# Mutating a minibinder against a Bacteroidota sigma-70 factor

The target was the DNA-directed RNA polymerase sigma-70 factor from Bacteroidota.

Target sequence: MGDSEVIKMYLKYQSEQCFSLLYNRYVKKVYAKCISILKEESLARDATQEIFLKIFLNLIRFEEKARFSTWVYAITYNYCIDFLRRSKKAVELFSDDFDKITDIEDEVSDEVLLNMEIGQLKSVLDSLALGDRLMLLMKYQDDLSIKEISLIVSKSESAVKMQLKRAKAKAQKNRMILEENEKKSK

Starting minibinder sequence: MTPLEQAIAVYRALRRGPRGDPLRIAREYMRDLNRRIDDADPDELAELADATELYRLSIILFD

Every structure and every effect on binding described here came from computation, not from measurement.

## Variant 1

The mutations p.Ala40Tyr and p.Leu54Glu were together predicted to be damaging to the starting design. The backbone of binder loop residue Ala40 had hydrogen-bonded to target Lys28, while Leu54, in helix 3, rested against target Ile118. The variant could not be placed reliably, so its contacts were unknown. A carboxylate would plausibly be a poor neighbour for isoleucine, though the tyrosine may have contributed too.

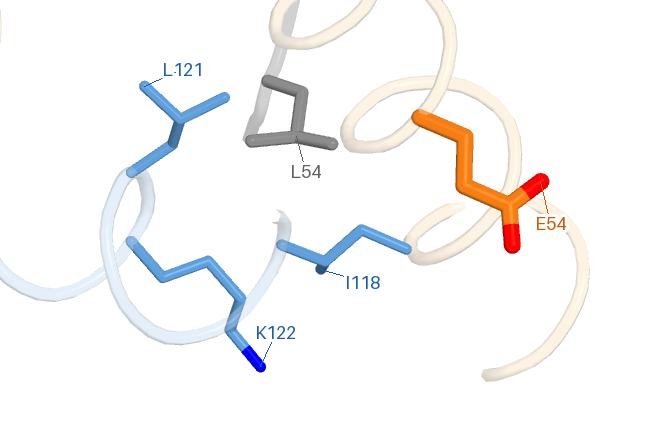
Close-up of p.Leu54Glu laid onto the earlier design's pose, with the old side chain gray, the new one orange, and target Ile118, Leu121 and Lys122 blue. Only one of the repeated predictions is pictured each time, with dashes for its possible hydrogen bonds; the discussion ignores those that don't recur across predictions.

## Variant 2

With p.Ala46Val and p.Leu57Val, both in helix 3, computed binding went up. Ala46 had only grazed target Ile35 and Glu41, whereas valine settled against Glu41. Val57 kept the leucine's partners, target Leu121, Val124 and Leu125. Binder Leu54 also reached target Lys122 and binder Leu61 reached target Val124, although Leu4 left target Ile118. Adding bulk at one site and trimming it at another may have seated the helix better. This variant became the incumbent.

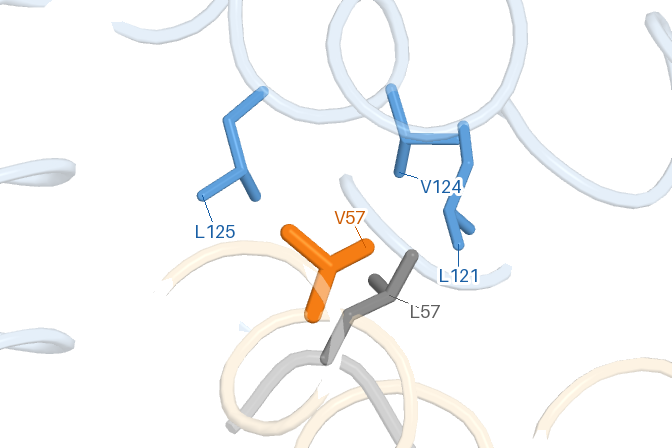
The mutation p.Leu57Val beside target Leu121, Val124 and Leu125.

## Variant 3

Adding p.Pro42Phe and p.Leu61Tyr gave a predicted loss. Pro42 had scarcely reached target Tyr31, while phenylalanine lay against Val27, Lys28 and Tyr31. Tyr61 retained the leucine's contacts with target Val124, Ala171 and Arg175 and hydrogen-bonded to the Leu121 backbone, but no longer packed against Gln172. Binder Val57 lost target Val124, and binder Asp63 traded its backbone hydrogen bond to target Lys168 for a salt bridge. The new contacts may have come at the price of a displaced helix end.

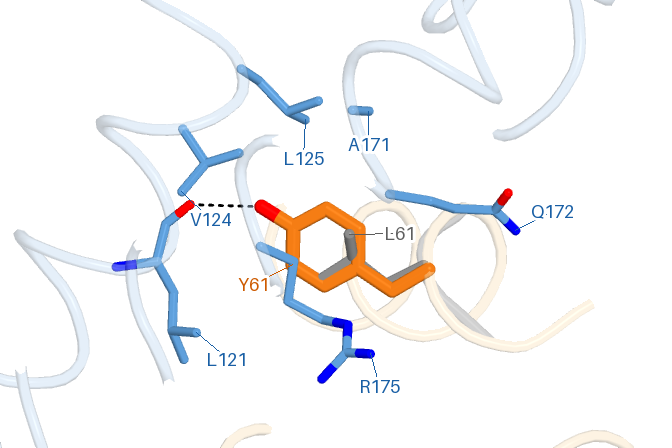
The mutation p.Leu61Tyr among target Leu121, Val124, Ala171, Gln172 and Arg175.

## Variant 4

Predicted binding was far weaker than the incumbent's with p.Leu54Glu and p.Asp63Arg. Leu54 had been nestled among target Ile118, Leu121 and Lys122, and the backbone of the terminal Asp63 had bonded to target Lys168. No dependable arrangement emerged for the variant. Either mutation could have been costly, since one brought charge to a largely hydrophobic patch and the other put a positive side chain near a lysine.

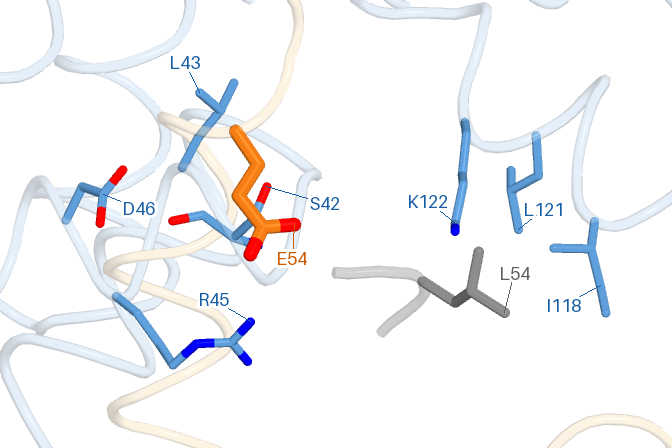
The mutation p.Leu54Glu laid onto the earlier design's pose, with target residues including Ile118, Leu121 and Lys122.

## Variant 5

The pair p.Glu53Gln and p.Val57Ile made the modelled interaction weaker. Glu53 had formed a salt bridge with target Lys39 and leaned on Lys122, but the neutral glutamine hardly met either. Ile57 kept the valine's partners and added target Lys122. The missing charge pair seemed the simplest explanation, although crowding by the larger isoleucine could not be excluded.

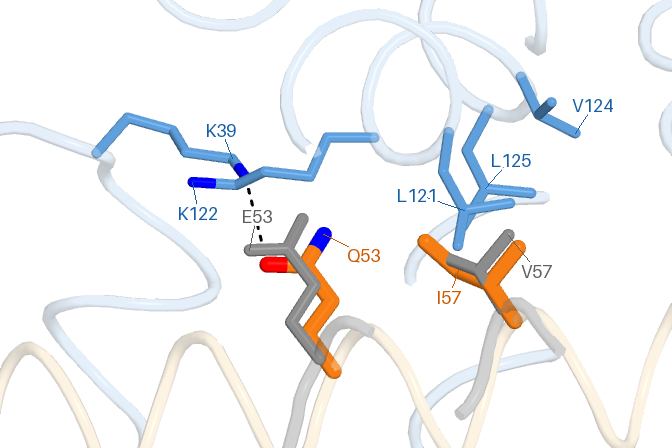
The mutations p.Val57Ile and p.Glu53Gln with target Lys39, Leu121, Lys122, Val124 and Leu125.

## Variant 6

Combining p.Tyr11Arg with p.Asp39Tyr produced a large predicted loss. In helix 1, Tyr11 had covered target Leu121, while Asp39 in helix 2 had only brushed target Lys28. The variant's position on the target was uncertain. Exchanging an aromatic ring for a charged group beside a leucine looked the likelier cause, but the two mutations were not separated.

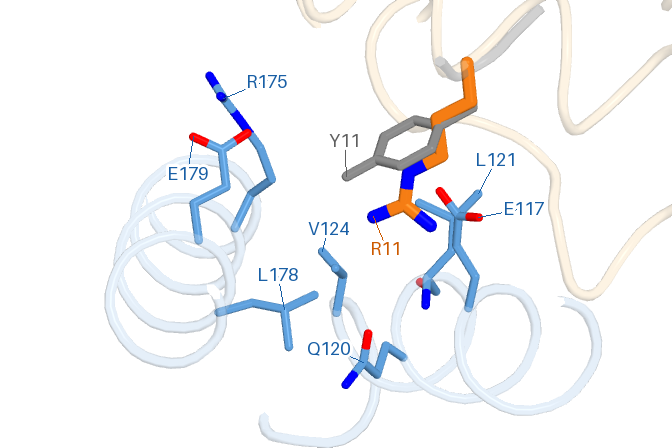
The mutation p.Tyr11Arg laid onto the earlier design's pose, near target Glu117, Leu121, Val124 and Arg175.

## Variant 7

Computed binding went down with p.Met30Asn and p.Thr52Ser. Met30 in helix 2 and Thr52 in helix 3 had both pressed against target Gln141, and their smaller replacements made only glancing contact with it. Binder Ala49 also lost its hold on target Ile35. Both mutations removed nonpolar surface, suggesting that even a polar target residue such as glutamine offered useful packing.

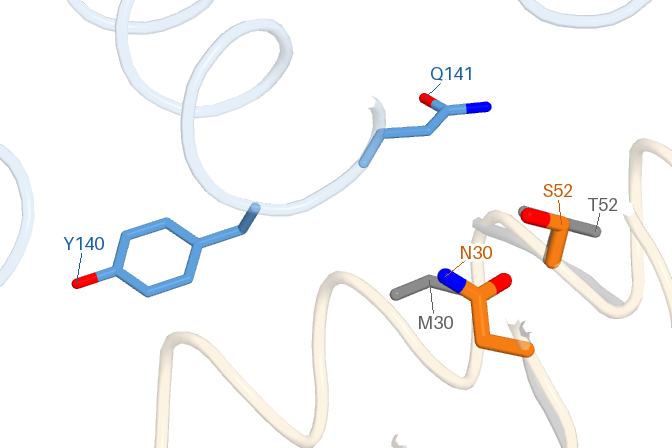
The mutations p.Met30Asn and p.Thr52Ser next to target Tyr140 and Gln141.

## Variant 8

Together, p.Arg12Lys and p.Asp63Gln were predicted to be severely damaging. Arg12 in helix 1 had lain along target Glu117 and formed a salt bridge with it, while Asp63 had a backbone hydrogen bond to target Lys168. The variant gave no trustworthy complex. Lysine keeps the charge and glutamine keeps the backbone, so the old contacts did not readily explain so large an effect.

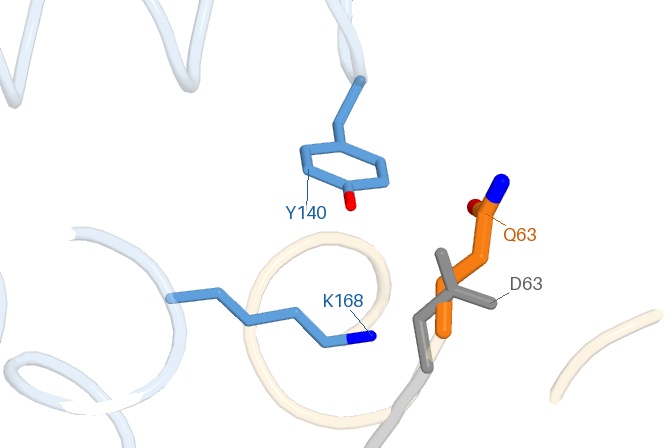
The mutation p.Asp63Gln with target Tyr140 and Lys168.

## Variant 9

With p.Ile8Tyr and p.Asp50Trp, predicted binding was weaker. Ile8 in helix 1 had fitted among target Leu114, Glu117 and Ile118, and Asp50 in helix 3 had paired its charge with target Lys122. The new contacts could not be assigned with confidence. Tyrosine may have been too large for the isoleucine's niche, and tryptophan could not have preserved the salt bridge.

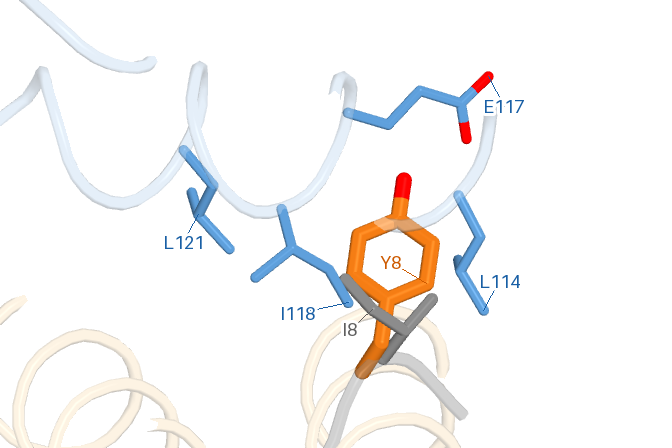
The mutation p.Ile8Tyr among target Leu114, Glu117, Ile118 and Leu121.

## Variant 10

The reversion p.Val57Leu, accompanied by p.Ile60Val, gave a predicted loss. Both positions kept their target partners: Leu121, Val124 and Leu125 for residue 57, and Leu136, Tyr140 and Lys168 for residue 60. However, the contacts that binder Leu54 and Leu61 had gained in variant 2 disappeared, and binder Glu53 approached the like-charged target Asp126. This supported the idea that valine at 57 let its neighbours sit closer, though shortening residue 60 may also have mattered.

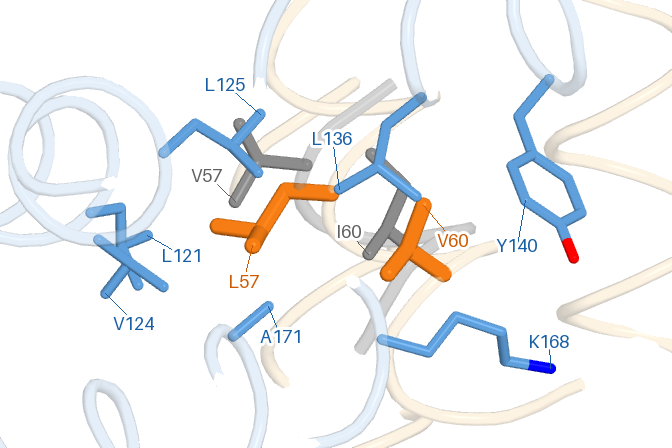
The mutations p.Ile60Val and p.Val57Leu with target Leu121, Val124, Leu125, Leu136, Tyr140 and Lys168.

## Variant 11

The modelled interaction got weaker with p.Glu53Gln and p.Asp63Glu. Gln53 stayed against target Lys122 but lost the salt bridge to Lys39. Glu63 kept the backbone bond to target Lys168 and added packing and a hydrogen bond with Tyr140. Since position 63 gave up no contact, suspicion fell on neutralising Glu53, a mutation shared with variant 5.

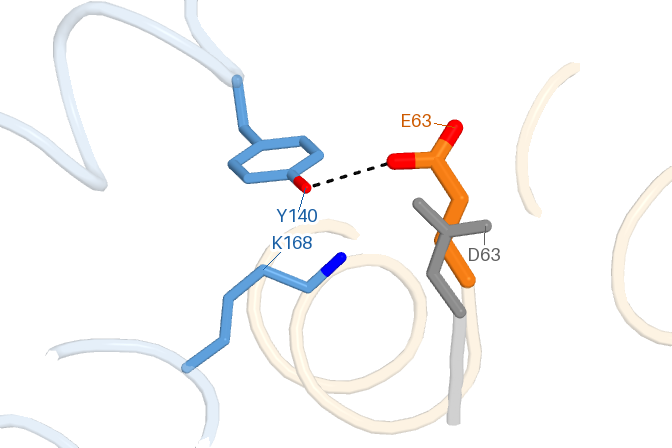
The mutation p.Asp63Glu beside target Tyr140 and Lys168.

## Variant 12

Introducing p.Arg12Met and p.Phe62Asn sent computed binding sharply down. The incumbent had used Arg12 for its salt bridge to target Glu117, and Phe62, at the end of helix 3, to lie against target Arg175. No binding mode could be established for the variant. Methionine lacks the charge and asparagine the broad aromatic face, so both contacts probably suffered.

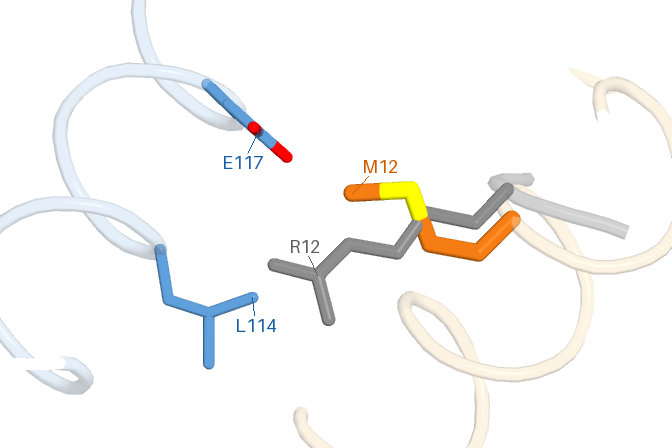
The mutation p.Arg12Met near target Leu114 and Glu117.

## Variant 13

The helix 3 mutations p.Asp50Glu and p.Glu53Ser were predicted to be damaging. Glu50 remained acidic, yet lost the aspartate's salt bridge and only skimmed target Lys122. Ser53 gave up target Lys39 and Lys122 for a marginal contact with Ser36. Pairing with these lysines appeared to require suitable side-chain length as well as negative charge.

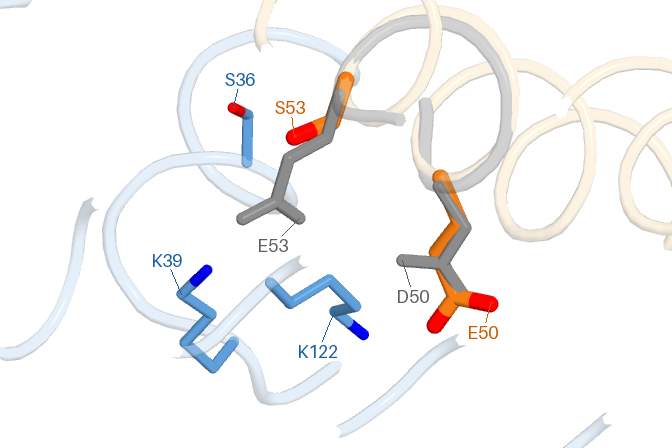
The mutations p.Glu53Ser and p.Asp50Glu with target Ser36, Lys39 and Lys122.

## Variant 14

With p.Thr52Tyr and p.Leu61Trp, the modelled interaction got much weaker. Thr52 had sat against target Gln141, and Leu61 among target Val124, Ala171, Gln172 and Arg175. The resulting complex was too uncertain to read contacts from. Large rings may have overfilled either site, which would agree with the loss in variant 3, where position 61 was also aromatic.

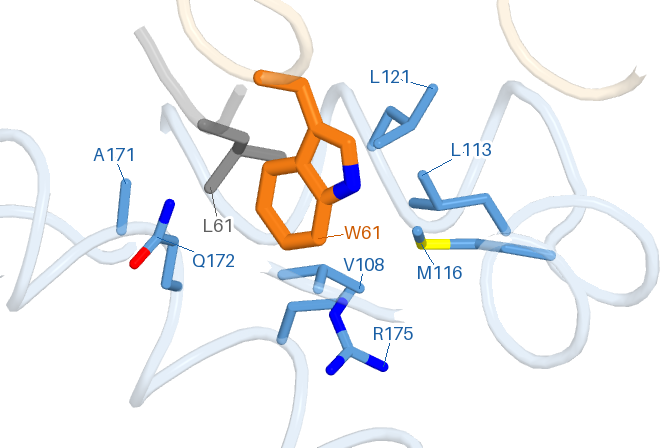
The mutation p.Leu61Trp with target residues including Leu121, Ala171, Gln172 and Arg175.

## Variant 15

On its own, p.Leu61Gln caused a large predicted loss. The leucine had occupied the site formed by target Val124, Ala171, Gln172 and Arg175, and with glutamine the binder found no convincing placement. Here the effect belonged to a single position. Glutamine is similar to leucine in size but ends in a polar amide, so the site most likely depended on hydrophobic packing.

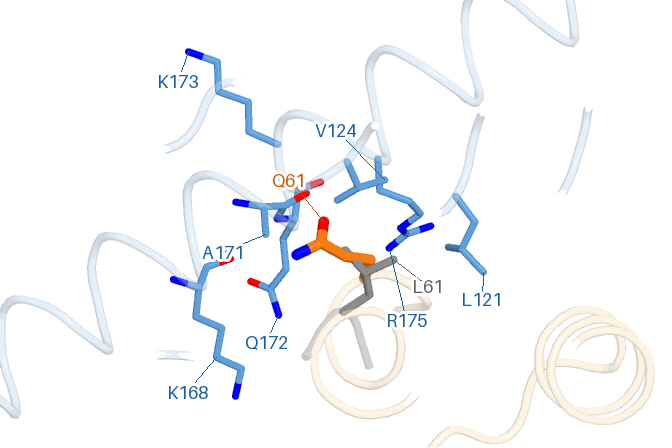
The mutation p.Leu61Gln laid onto the earlier design's pose, among target Val124, Ala171, Gln172 and Arg175.

## Variant 16

The pair p.Asn34Gln and p.Leu45Ile gave a large predicted gain. Residue 34, in helix 2, remained at the fringe of target Gln141. Ile45, early in helix 3, kept the leucine's contacts with target Lys28 and Tyr31 and added Ala32. At the far end, binder Asp63 gained packing with target Tyr140 and a salt bridge to Lys168. The β-branched isoleucine may have fitted better, but these modest changes only partly explained the size of the gain. Both mutations entered the incumbent.

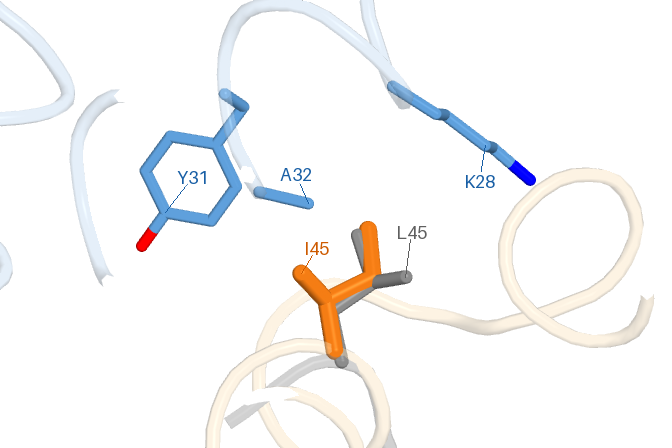
The mutation p.Leu45Ile against target Lys28, Tyr31 and Ala32.

## Variant 17

Against the new incumbent, p.Leu54Phe and p.Asp63Val made predicted binding far weaker. Leu54 had engaged target Ile118, Leu121 and Lys122, while Asp63 held target Tyr140 and Lys168. How the variant would sit was unresolved. Phenylalanine, though hydrophobic, may have been too bulky and rigid for the leucine's site, and valine could not sustain the terminal salt bridge.

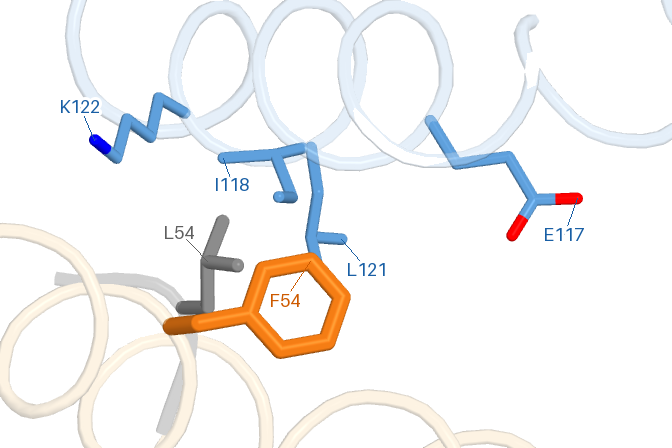
The mutation p.Leu54Phe beside target Glu117, Ile118, Leu121 and Lys122.

## Variant 18

The single mutation p.Arg56Ala, in helix 3, was predicted to be advantageous. Arginine had contacted target Leu137 and Gln141 and hydrogen-bonded to the latter, but it also lay near the positive target Lys39. Alanine kept only the packing against Gln141. Binder Gln34 now bonded to the backbone of target Gln141, and binder Glu53 to target Ser36, though it also neared target Asp126. Some packing against target Ile35 and Lys122 was lost. Relief of repulsion with Lys39, along with the new hydrogen bonds, plausibly outweighed these costs, and the mutation was kept.

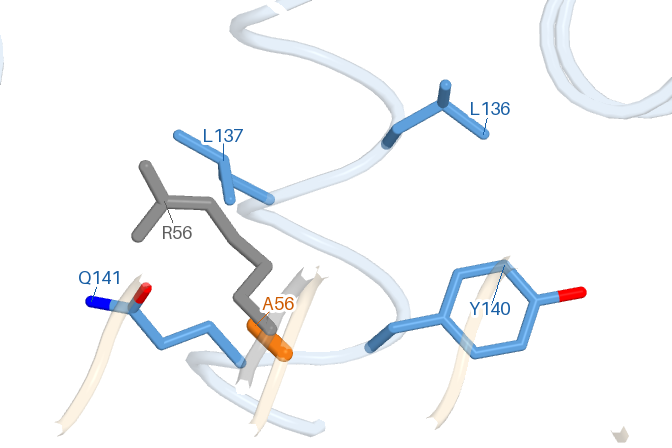
The mutation p.Arg56Ala with target Leu136, Leu137, Tyr140 and Gln141.

## The final design and what the target wants

Variant 18 was the best design overall, carrying p.Asn34Gln, p.Leu45Ile, p.Ala46Val, p.Arg56Ala and p.Leu57Val. Its predicted binding was far stronger than the starting design's, and its interface was modelled with confidence.

Final sequence: MTPLEQAIAVYRALRRGPRGDPLRIAREYMRDLQRRIDDADPDEIVELADATELYAVSIILFD

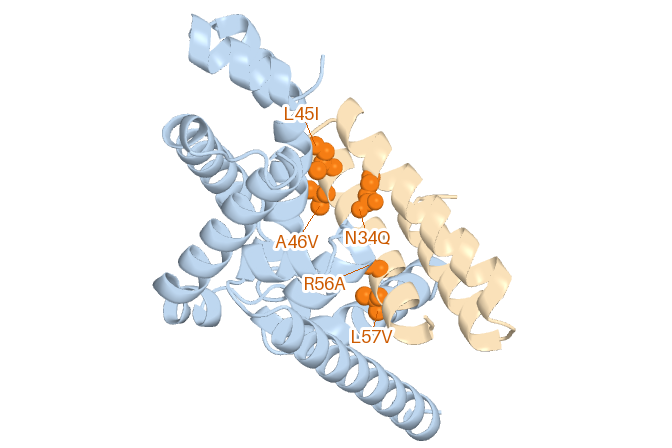
The whole final complex, with the target pale blue, the binder pale orange and the side chains that differ from the start as orange spheres.

The predictions favored an aliphatic face along binder helix 3. Leu54 and Val57 covered the target's hydrophobic stretch from Ile118 to Leu125, Ile60 met target Leu136 and Tyr140, and Leu61 lay against target Ala171, Gln172 and Arg175. Earlier in that helix, Ile45 fitted against target Tyr31 and Ala32, and Val46 against target Ile35 and Glu41. Binder Ile8 and Tyr11 extended the nonpolar face, while Met30 and Thr52 supplied packing for target Gln141.

Around this core, the predictions favored complementary charges: binder Arg12 for target Glu117, Asp50 for target Lys122, and Glu53, whose partner in the final model was target Arg133 rather than Lys39. They also preferred alanine to arginine at binder position 56. Every variant replacing binder Asp63, near target Lys168, fared worse, although always with a second mutation.

Only the effects at binder positions 56 and 61 were isolated, so the other preferences were less certain. Within that limit, the predictions favored avoiding polar or charged replacements in the hydrophobic face, aromatic bulk at positions 8, 52, 54 and 61, loss of the peripheral salt bridges, and positive charge beside target Lys39.